# Mutations in a nanobody designed against a peptidase C39 domain-containing protein

The target is a peptidase C39 domain-containing protein from Cyanophyceae.

Target sequence: MEQLGLNPNCERHLTIADLVALKQMAVLHVMEPVSGTKNQHAIALLDIDPIKEKVTVANPLYGIQEKKFSDLKDYWLEDAIFVTASQK

Starting nanobody, numbered sequentially rather than by an antibody scheme: QVQLVESGGGSVQAGGSLRLSCAASGYTSSIFLMAWFRQAPGKGDERVAVIDTGGGGTNYADSVKGRFTISQDNAKNTVYLQMNSLKPEDTALYYCASRELEGGRLLELNWGQGTQVTVSS

Predicted complex (target, then binder):
């Protein structure tokens, strides 16, 4: 049984269902074209709605975006970085 | 080191308004996101609002859409949360968080200590 919200390190080989269970802001890595060249960079996971199958991310290059799960799967490197963001 | 200081909390009657402020200092990289969270008694933390400080937009929890507005001061690293049409269920400790961007890398969240908002019937 895995607890995603208690690990301060990068978790890898995750699925969309793992992101749904995470229920916190996290950093994801994606491969995305920049001027015709694919580059790895970080985006912030802001929200995920498994009923509507949509995710909201903050992308340093493109701003806050809403994406379908299928679009996320196309470029996401299946990782997540999260801190112990429980409470103060 | 980064410090986030919230202010503007207090008590208000239902239907009223409050404006919270979060001032950031001590950062060594660009602030990318500023966010407001709240923690109500007996509930987990809820992300209330997020702003991309570089102009990339905002995002709100469904529970506050249309009532709360996040904004920033162009001359400072200060964000505000304008809370209108307040309800008793908005009663919570409100705290801000920031995420810096450094060389394409998103850094760990920084957290403030929070400011109490109490909405009475």
């Amino acid at each position: 049984m895995e607890q995603l919200g208690l690990n301060p390190n990068c978790e890898r080989h995750l699925t969309i269902a793992d992101l749904v269970a995470l229920k916190q802001m996290a950093v994801l890595h994606v491969m995305e074209p920049v001027s015709g060249t694919k580059n790895q960079h970080a985006i912030a996971l802001l929200d995920i709605d498994p009923i509507k199958e949509k995710v909201t991310v903050a992308n340093p290059l493109y701003g806050i975006q809403e994406k379908k799960f299928s679009d996320l799967k196309d470029y996401w490197l299946e990782d997540a970085i999260f801190v112990t963001a429980s409470q103060k | 080191q980064v410090q986030l200081v919230e202010s503007g909390g207090g008590s208000v009657q239902a239907g009223g308004s409050l404006r919270l402020s979060c001032a950031a200092s001590g950062y060594t990289s660009s602030i990318f996101l500023m966010a407001w969270f709240r923690q109500a008694p007996g509930k987990g933390d809820e992300r209330v609002a997020v702003i991309d400080t570089g102009g990339g937009g905002t995002n709100y929890a469904d529970s506050v859409k249309g009532r709360f507005t996040i904004s920033q001061d162009n001359a400072k690293n200060t964000v505000y949360l304008q809370m209108n049409s307040l309800k008793p269920e908005d009663t919570a400790l409100y705290y801000c968080a920031s995420r810096e961007l450094e060389g394409g890398r998103l850094l760990e969240l920084n957290w403030g200590q929070g400011t109490q908002v109490t909405v009475s019937s």

All structures and mutation effects described here come from computation, not from experiment.

## V50I/N59Y

Both mutations lie in the nanobody's CDR2, where V50 rests against target L46 and N59 against target I64. The V50I/N59Y mutant is predicted to gain binding strength over the starting design and becomes the current lead. I50 keeps L46 and also reaches target M25, while Y59 lies against target D47 and hydrogen bonds to it. Either the extra nonpolar surface or the new bond could explain the gain.

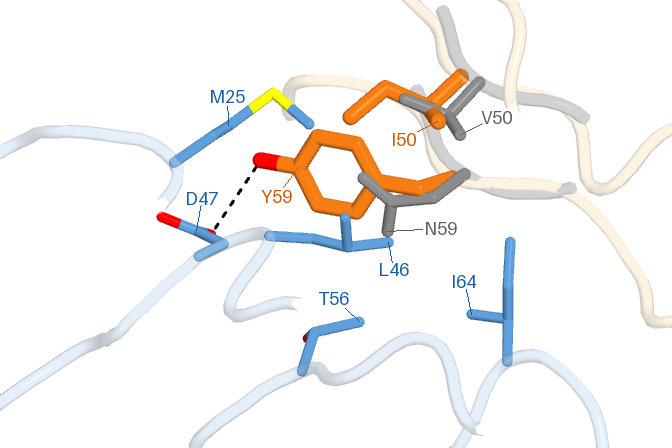
V50I/N59Y near target M25, L46, D47 and I64, with old side chains in gray, new ones in orange and target residues in blue. These views use one predicted model apiece and draw its polar contacts as dashes; the text goes by what most predictions agree on, which may be fewer bonds.

## F32D/L101P/L109N

F32 in CDR1 covers target A58, N59 and P60. In CDR3, L101 contacts target P60 and L109 contacts target V83. Compared with the current lead, F32D/L101P/L109N is predicted to reduce affinity sharply. No reliable binding pose emerges. Polar replacements probably suit these largely nonpolar patches poorly, and proline may distort CDR3.

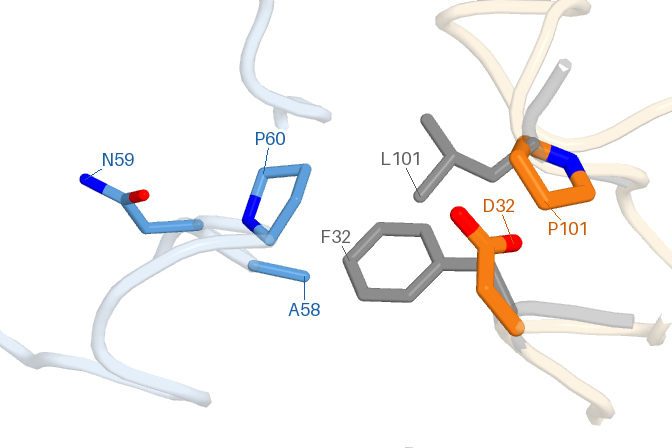
F32D and L101P superimposed on the earlier pose, with target A58, N59 and P60.

## L33I/E108M

L33 in CDR1 sits against target A58, and E108 in CDR3 only grazes target P8. For L33I/E108M, predicted binding is greatly weakened relative to the current lead. The mutant cannot be placed with confidence. Isoleucine branches closer to the backbone than leucine and may fit A58 less well, but E108M could also contribute.

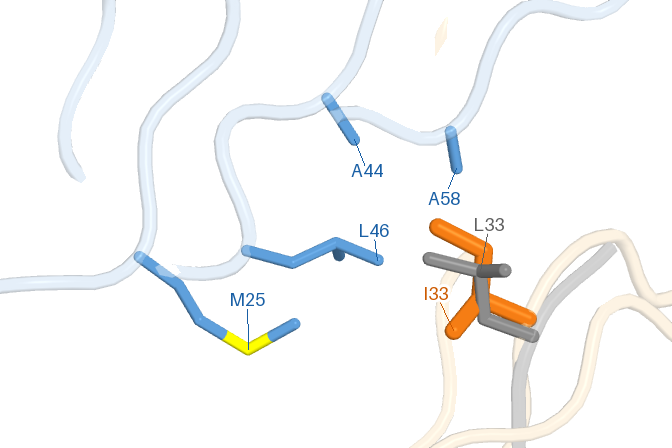
L33I with target M25, A44, L46 and A58.

## I50L/G56A/Y59L

Within CDR2, I50 contacts target M25 and L46, G56 forms a main-chain hydrogen bond with target I64, and Y59 bonds to target D47. The prediction for I50L/G56A/Y59L is much worse than for the current lead, and its pose is uncertain. Leucine cannot replace the tyrosine's hydrogen bond, and alanine may disturb the backbone at position 56, although neither effect is isolated.

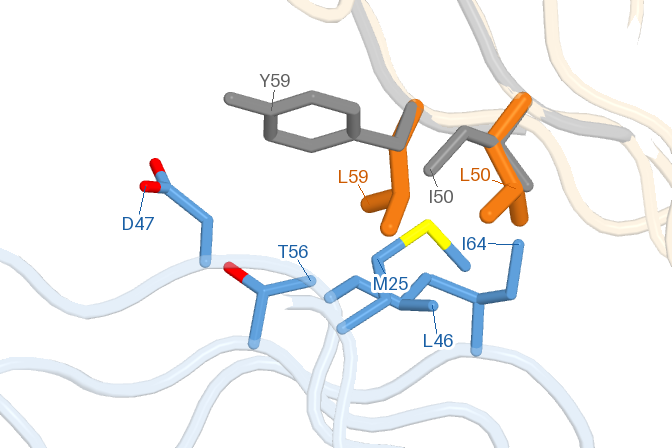
I50L and Y59L superimposed on the earlier pose, with target M25, L46, D47 and T56.

## L33A/L101K/L109N

The nanobody's L33, L101 and L109 contact target A58, P60 and V83, respectively. As a result of L33A/L101K/L109N, much of the current lead's predicted affinity is lost. No dependable complex is obtained. Each mutation trades leucine for something smaller, charged or polar, which probably leaves these nonpolar target residues poorly covered.

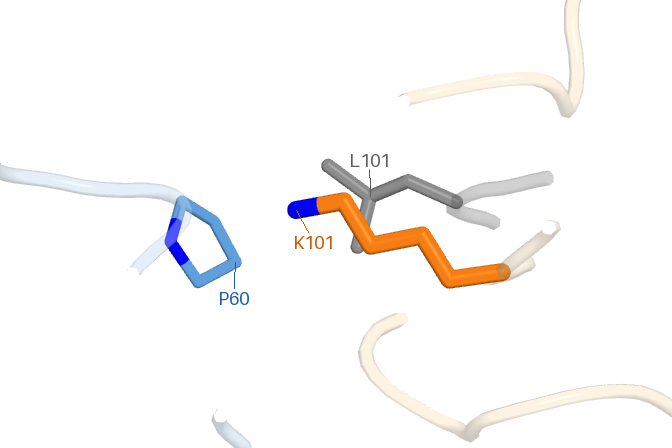
L101K superimposed on the earlier pose, with target P60.

## G56Y

G56 in CDR2 pairs its backbone with that of I64, on a target strand. Relative to the current lead, G56Y makes the predicted interaction far weaker. The binding pose is no longer well defined. Glycine permits close approach and backbone angles that other residues disfavor, so this pairing may leave no room for a side chain. That would also fit the earlier mutant containing G56A.

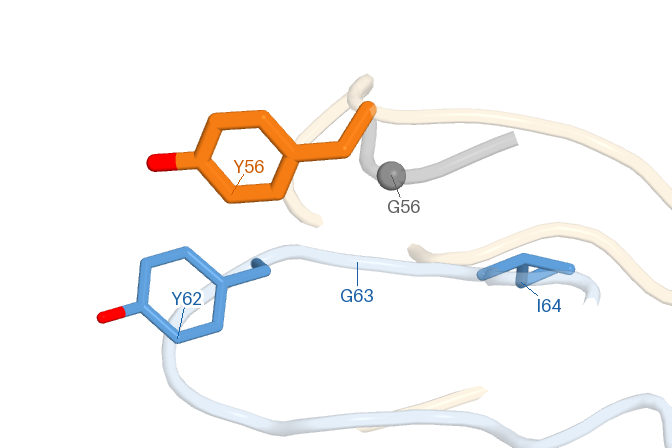
G56Y with target Y62, G63 and I64.

## Y59L/L101P

Y59 in CDR2 lies against target D47 and hydrogen bonds to it, while L101 in CDR3 touches target P60. The modelled interaction of Y59L/L101P loses a great deal of strength against the current lead, and no convincing pose remains. The missing hydroxyl, a proline-constrained CDR3 or both could be responsible.

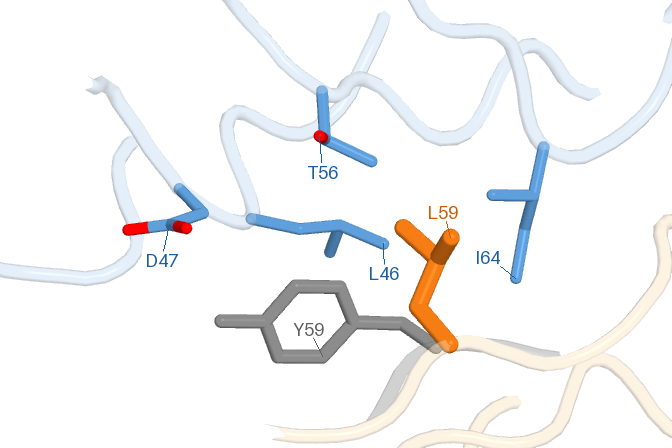
Y59L superimposed on the earlier pose, with target L46, D47, T56 and I64.

## F32A/L106K/L109N

F32 in CDR1 covers target A58 to P60. In CDR3, L106 lies across target V27, A42, I43 and A44, and L109 meets target V83. Compared with the current lead, F32A/L106K/L109N is predicted to reduce affinity severely. Its placement on the target is unresolved. Removing the aromatic ring while bringing a charge and an amide to hydrophobic strands is plausibly costly.

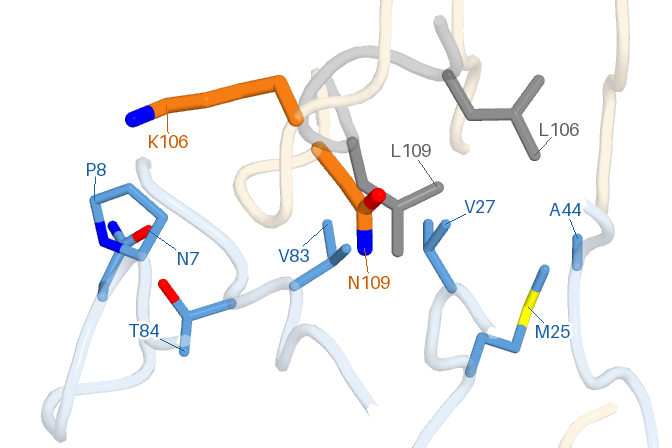
L106K and L109N superimposed on the earlier pose, with target M25, V27, A44 and V83.

## Y59D/G104D/E108I

Y59 in CDR2 bonds to target D47, whereas G104 and E108 in CDR3 only brush target A42 and P8, respectively. For Y59D/G104D/E108I, computed binding is far weaker than that of the current lead. No trustworthy pose is found. D59 would put a negative charge beside D47, and D104 might crowd A42, but their separate effects are unknown.

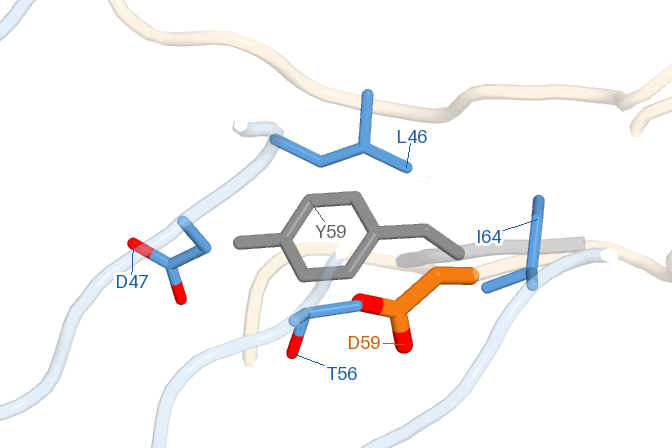
Y59D superimposed on the earlier pose, with target L46, D47, T56 and I64.

## F32H/L33M/G104M

In CDR1, F32 contacts target A58 to P60 and L33 contacts A58. G104 in CDR3 lies at the edge of target A42. The prediction for F32H/L33M/G104M is much worse than for the current lead, with no clear binding mode. Histidine is more polar than phenylalanine, and methionine differs in shape from leucine and is far bulkier than glycine. Any of these could spoil a close fit.

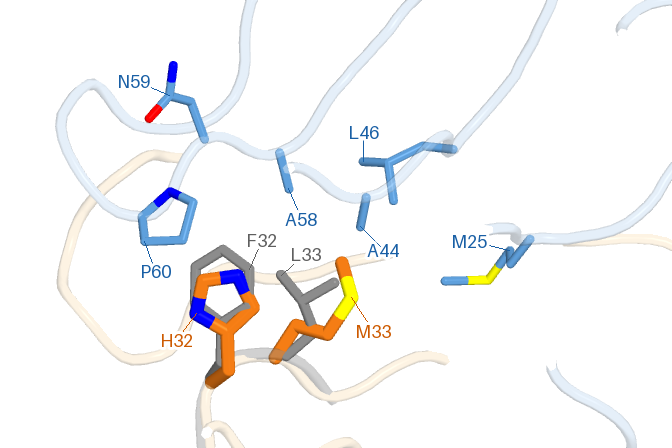
F32H and L33M superimposed on the earlier pose, with target A58, N59 and P60.

## L33A

This mutation shortens the CDR1 leucine that rests on target A58. As a result of L33A alone, predicted affinity falls far below that of the current lead, and the pose becomes unreliable. Alanine probably cannot reach the small side chain of A58. The poor results for mutants carrying I33 or M33 suggest that shape may matter too, although those include other mutations.

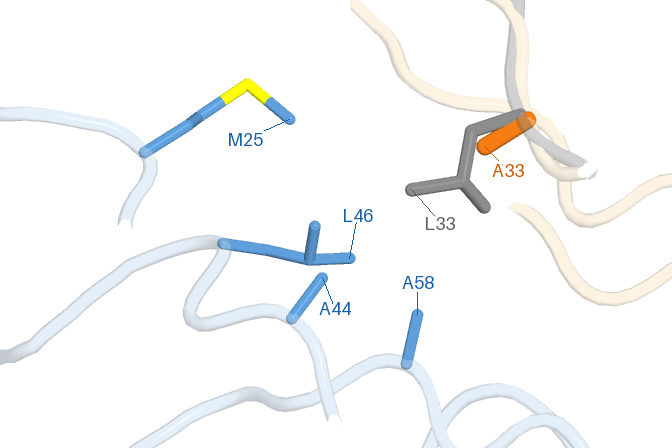
L33A superimposed on the earlier pose, with target M25, A44, L46 and A58.

## R99Y

R99 in CDR3 makes only glancing contact with target V27, A44 and V83. Relative to the current lead, R99Y makes the predicted interaction stronger, and the mutant becomes the new lead. Y99 settles against target M25, and an uncharged ring probably suits this hydrophobic surface better than arginine does.

The pose also shifts. Nanobody R47 and D62 form salt bridges with target D47 and K52, respectively, although D62 also nears the like-charged target D49. Nanobody F37 and I50 lose M25, and F32 loses target N59. The gain may therefore partly reflect the rearrangement.

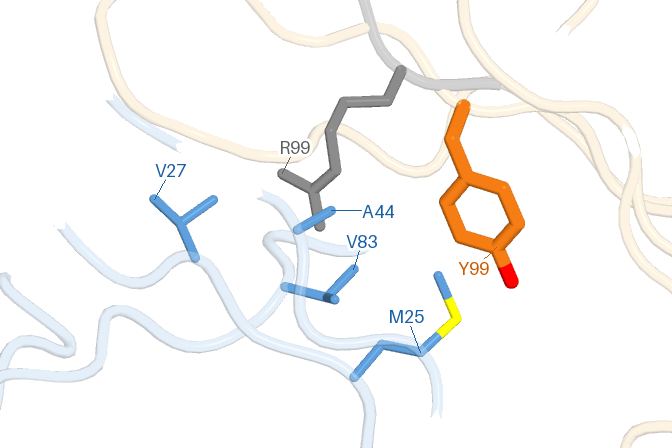
R99Y with target M25, V27, A44 and V83.

## L33T/G57L/G104S

L33 in CDR1 contacts target A58, and G57 in CDR2 grazes target I64. G104 in CDR3 now skims target V27, H29, A42 and I81. The modelled interaction of L33T/G57L/G104S loses much of the current lead's strength, and no credible pose results. Given the effect of L33A, the short, polar T33 is a plausible cause, though replacing either glycine may add to it.

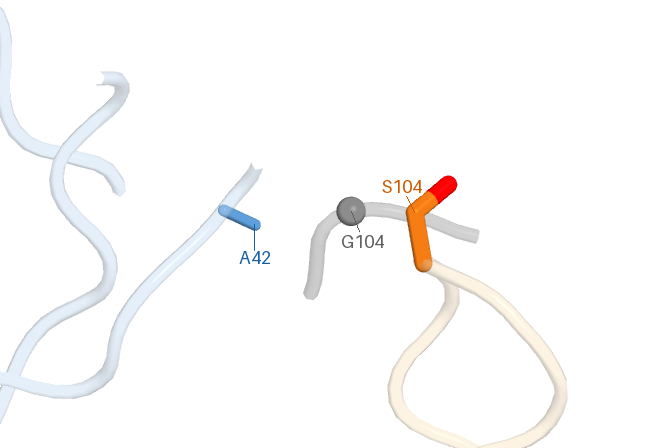
G104S superimposed on the earlier pose, with target A42.

## L106I

In the current lead, L106 in CDR3 contacts target M25, A44 and V83 and forms a main-chain hydrogen bond with target T84. L106I, compared with this lead, is predicted to reduce affinity greatly. I106 makes no consistent target contact, and nanobody E108 loses its backbone bonds to target T84 and S86. New contacts from framework R47 to target M25 and from W111 to target A85 apparently do not compensate. Hydrophobicity alone seems insufficient here, perhaps because isoleucine's branching prevents the loop from lying against the target.

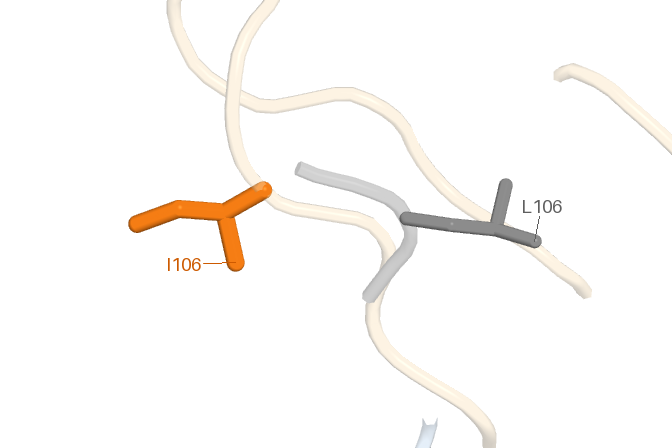
L106I with the old binder superimposed on the new pose, where no target residue is near enough to draw.

## Y59N/L106K/E108H

Y59 in CDR2 contacts target T56 and bonds to target D47. In CDR3, L106 covers target M25, A44 and V83, while the backbones of L106 and E108 bond to target T84, and E108 also to S86. For Y59N/L106K/E108H, predicted binding is severely weakened relative to the current lead. The pose cannot be assigned confidently. Asparagine restores the starting residue, which lacked the D47 bond, and lysine probably suits the nonpolar patch poorly.

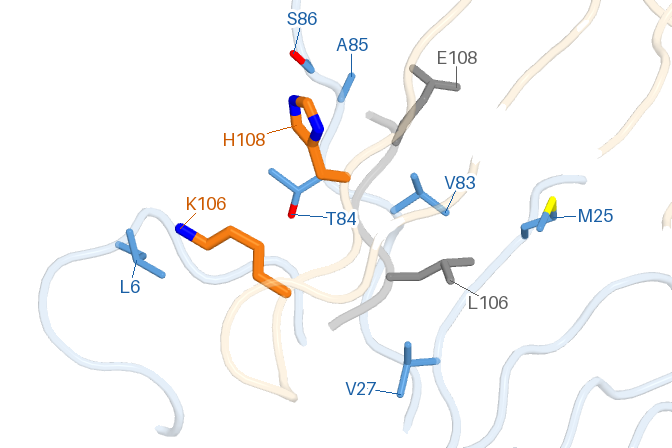
L106K and E108H superimposed on the earlier pose, with target M25, V83, T84 and S86.

## G104A

G104 in CDR3 lightly touches target V27, H29, A42 and I81. The prediction for G104A is worse than for the current lead. A104 makes the same faint contacts, so these do not explain the decline. The loop may need glycine's flexibility, consistent with the poor predictions for mutants containing D104, M104 or S104.

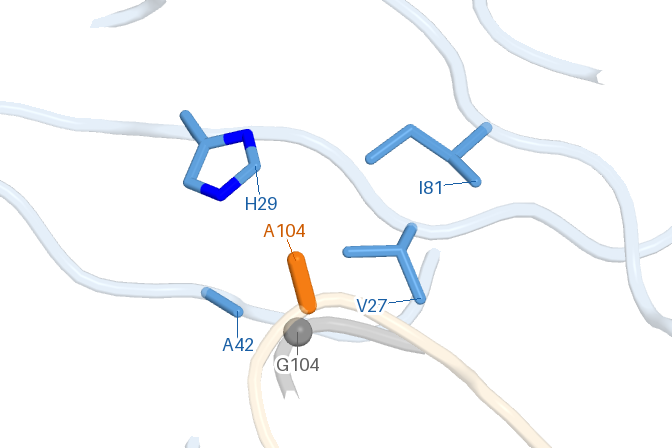
G104A with target V27, H29, A42 and I81.

## I50F/L107S/E108G

I50 in CDR2 contacts target L46. In CDR3, L107 rests on target T84, and the E108 backbone bonds to target T84 and S86. As a result of I50F/L107S/E108G, predicted affinity is gained over the current lead, and all three mutations are kept.

F50 remains on L46, while S107 and G108 make no lasting target contact. The pose shifts again: framework F37 meets target Q24 and M25, and framework D45 hydrogen bonds to Q24. The salt bridges to target D47 and K52 disappear, as does the unfavorable approach to D49. A more flexible CDR3 may let the framework settle closer, but no mutation can be credited individually.

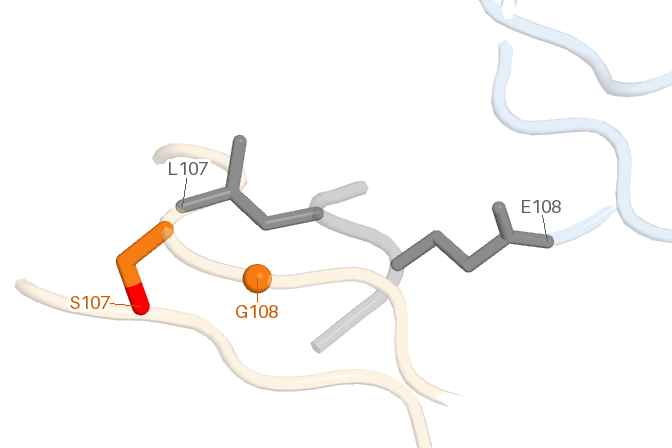
L107S and E108G with the old binder superimposed on the new pose, where no target residue is near enough to draw.

## The V50F/N59Y/R99Y/L107S/E108G design

This last mutant is the best overall. It is predicted to bind far better than the starting nanobody, and its interface is modelled with confidence.

Final sequence: QVQLVESGGGSVQAGGSLRLSCAASGYTSSIFLMAWFRQAPGKGDERVAFIDTGGGGTYYADSVKGRFTISQDNAKNTVYLQMNSLKPEDTALYYCASYELEGGRLSGLNWGQGTQVTVSS

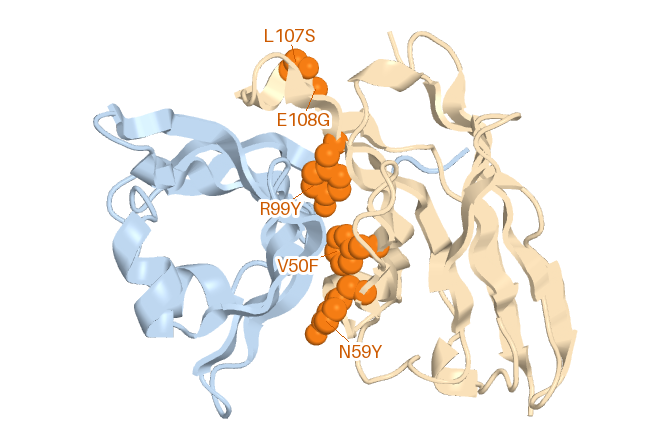
The final complex, with the target in pale blue, the nanobody in pale orange and side chains that differ from the start as orange spheres.

## What the predictions favor against this target

The predictions favor nonpolar and aromatic side chains over a broad hydrophobic surface. Target M25 is central, contacted by nanobody F37, A97, Y99, L109 and W111. Y99, the one favorable mutation tested alone, also covers target V27 and A44, while L106 covers V27 and I81. Nanobody F32, L33 and L101 cover target A58 and P60, and leucine is specifically favored at positions 33 and 106. Position 50 carries a hydrophobic residue against target L46, with isoleucine and phenylalanine both appearing in improved mutants. Framework Y95 and W111 extend the interface to target L4 and L6.

Polar contacts supplement this packing. Nanobody Y59 bonds to target D47, D45 and Y95 to target Q24, and R47 to the backbone of target L22 and L46. Glycine is favored at positions 56 and 104, whose backbones pair with target I64 and A42. Positions 107 and 108 need not contact the target.

The predictions argue most directly against shortening L33, replacing L106 with isoleucine, or adding a side chain at G56 or G104. Charged or polar replacements for F32, L101, L106 and L109, proline at 101, and loss of Y59 also appear unfavorable, although that evidence comes only from combined mutations.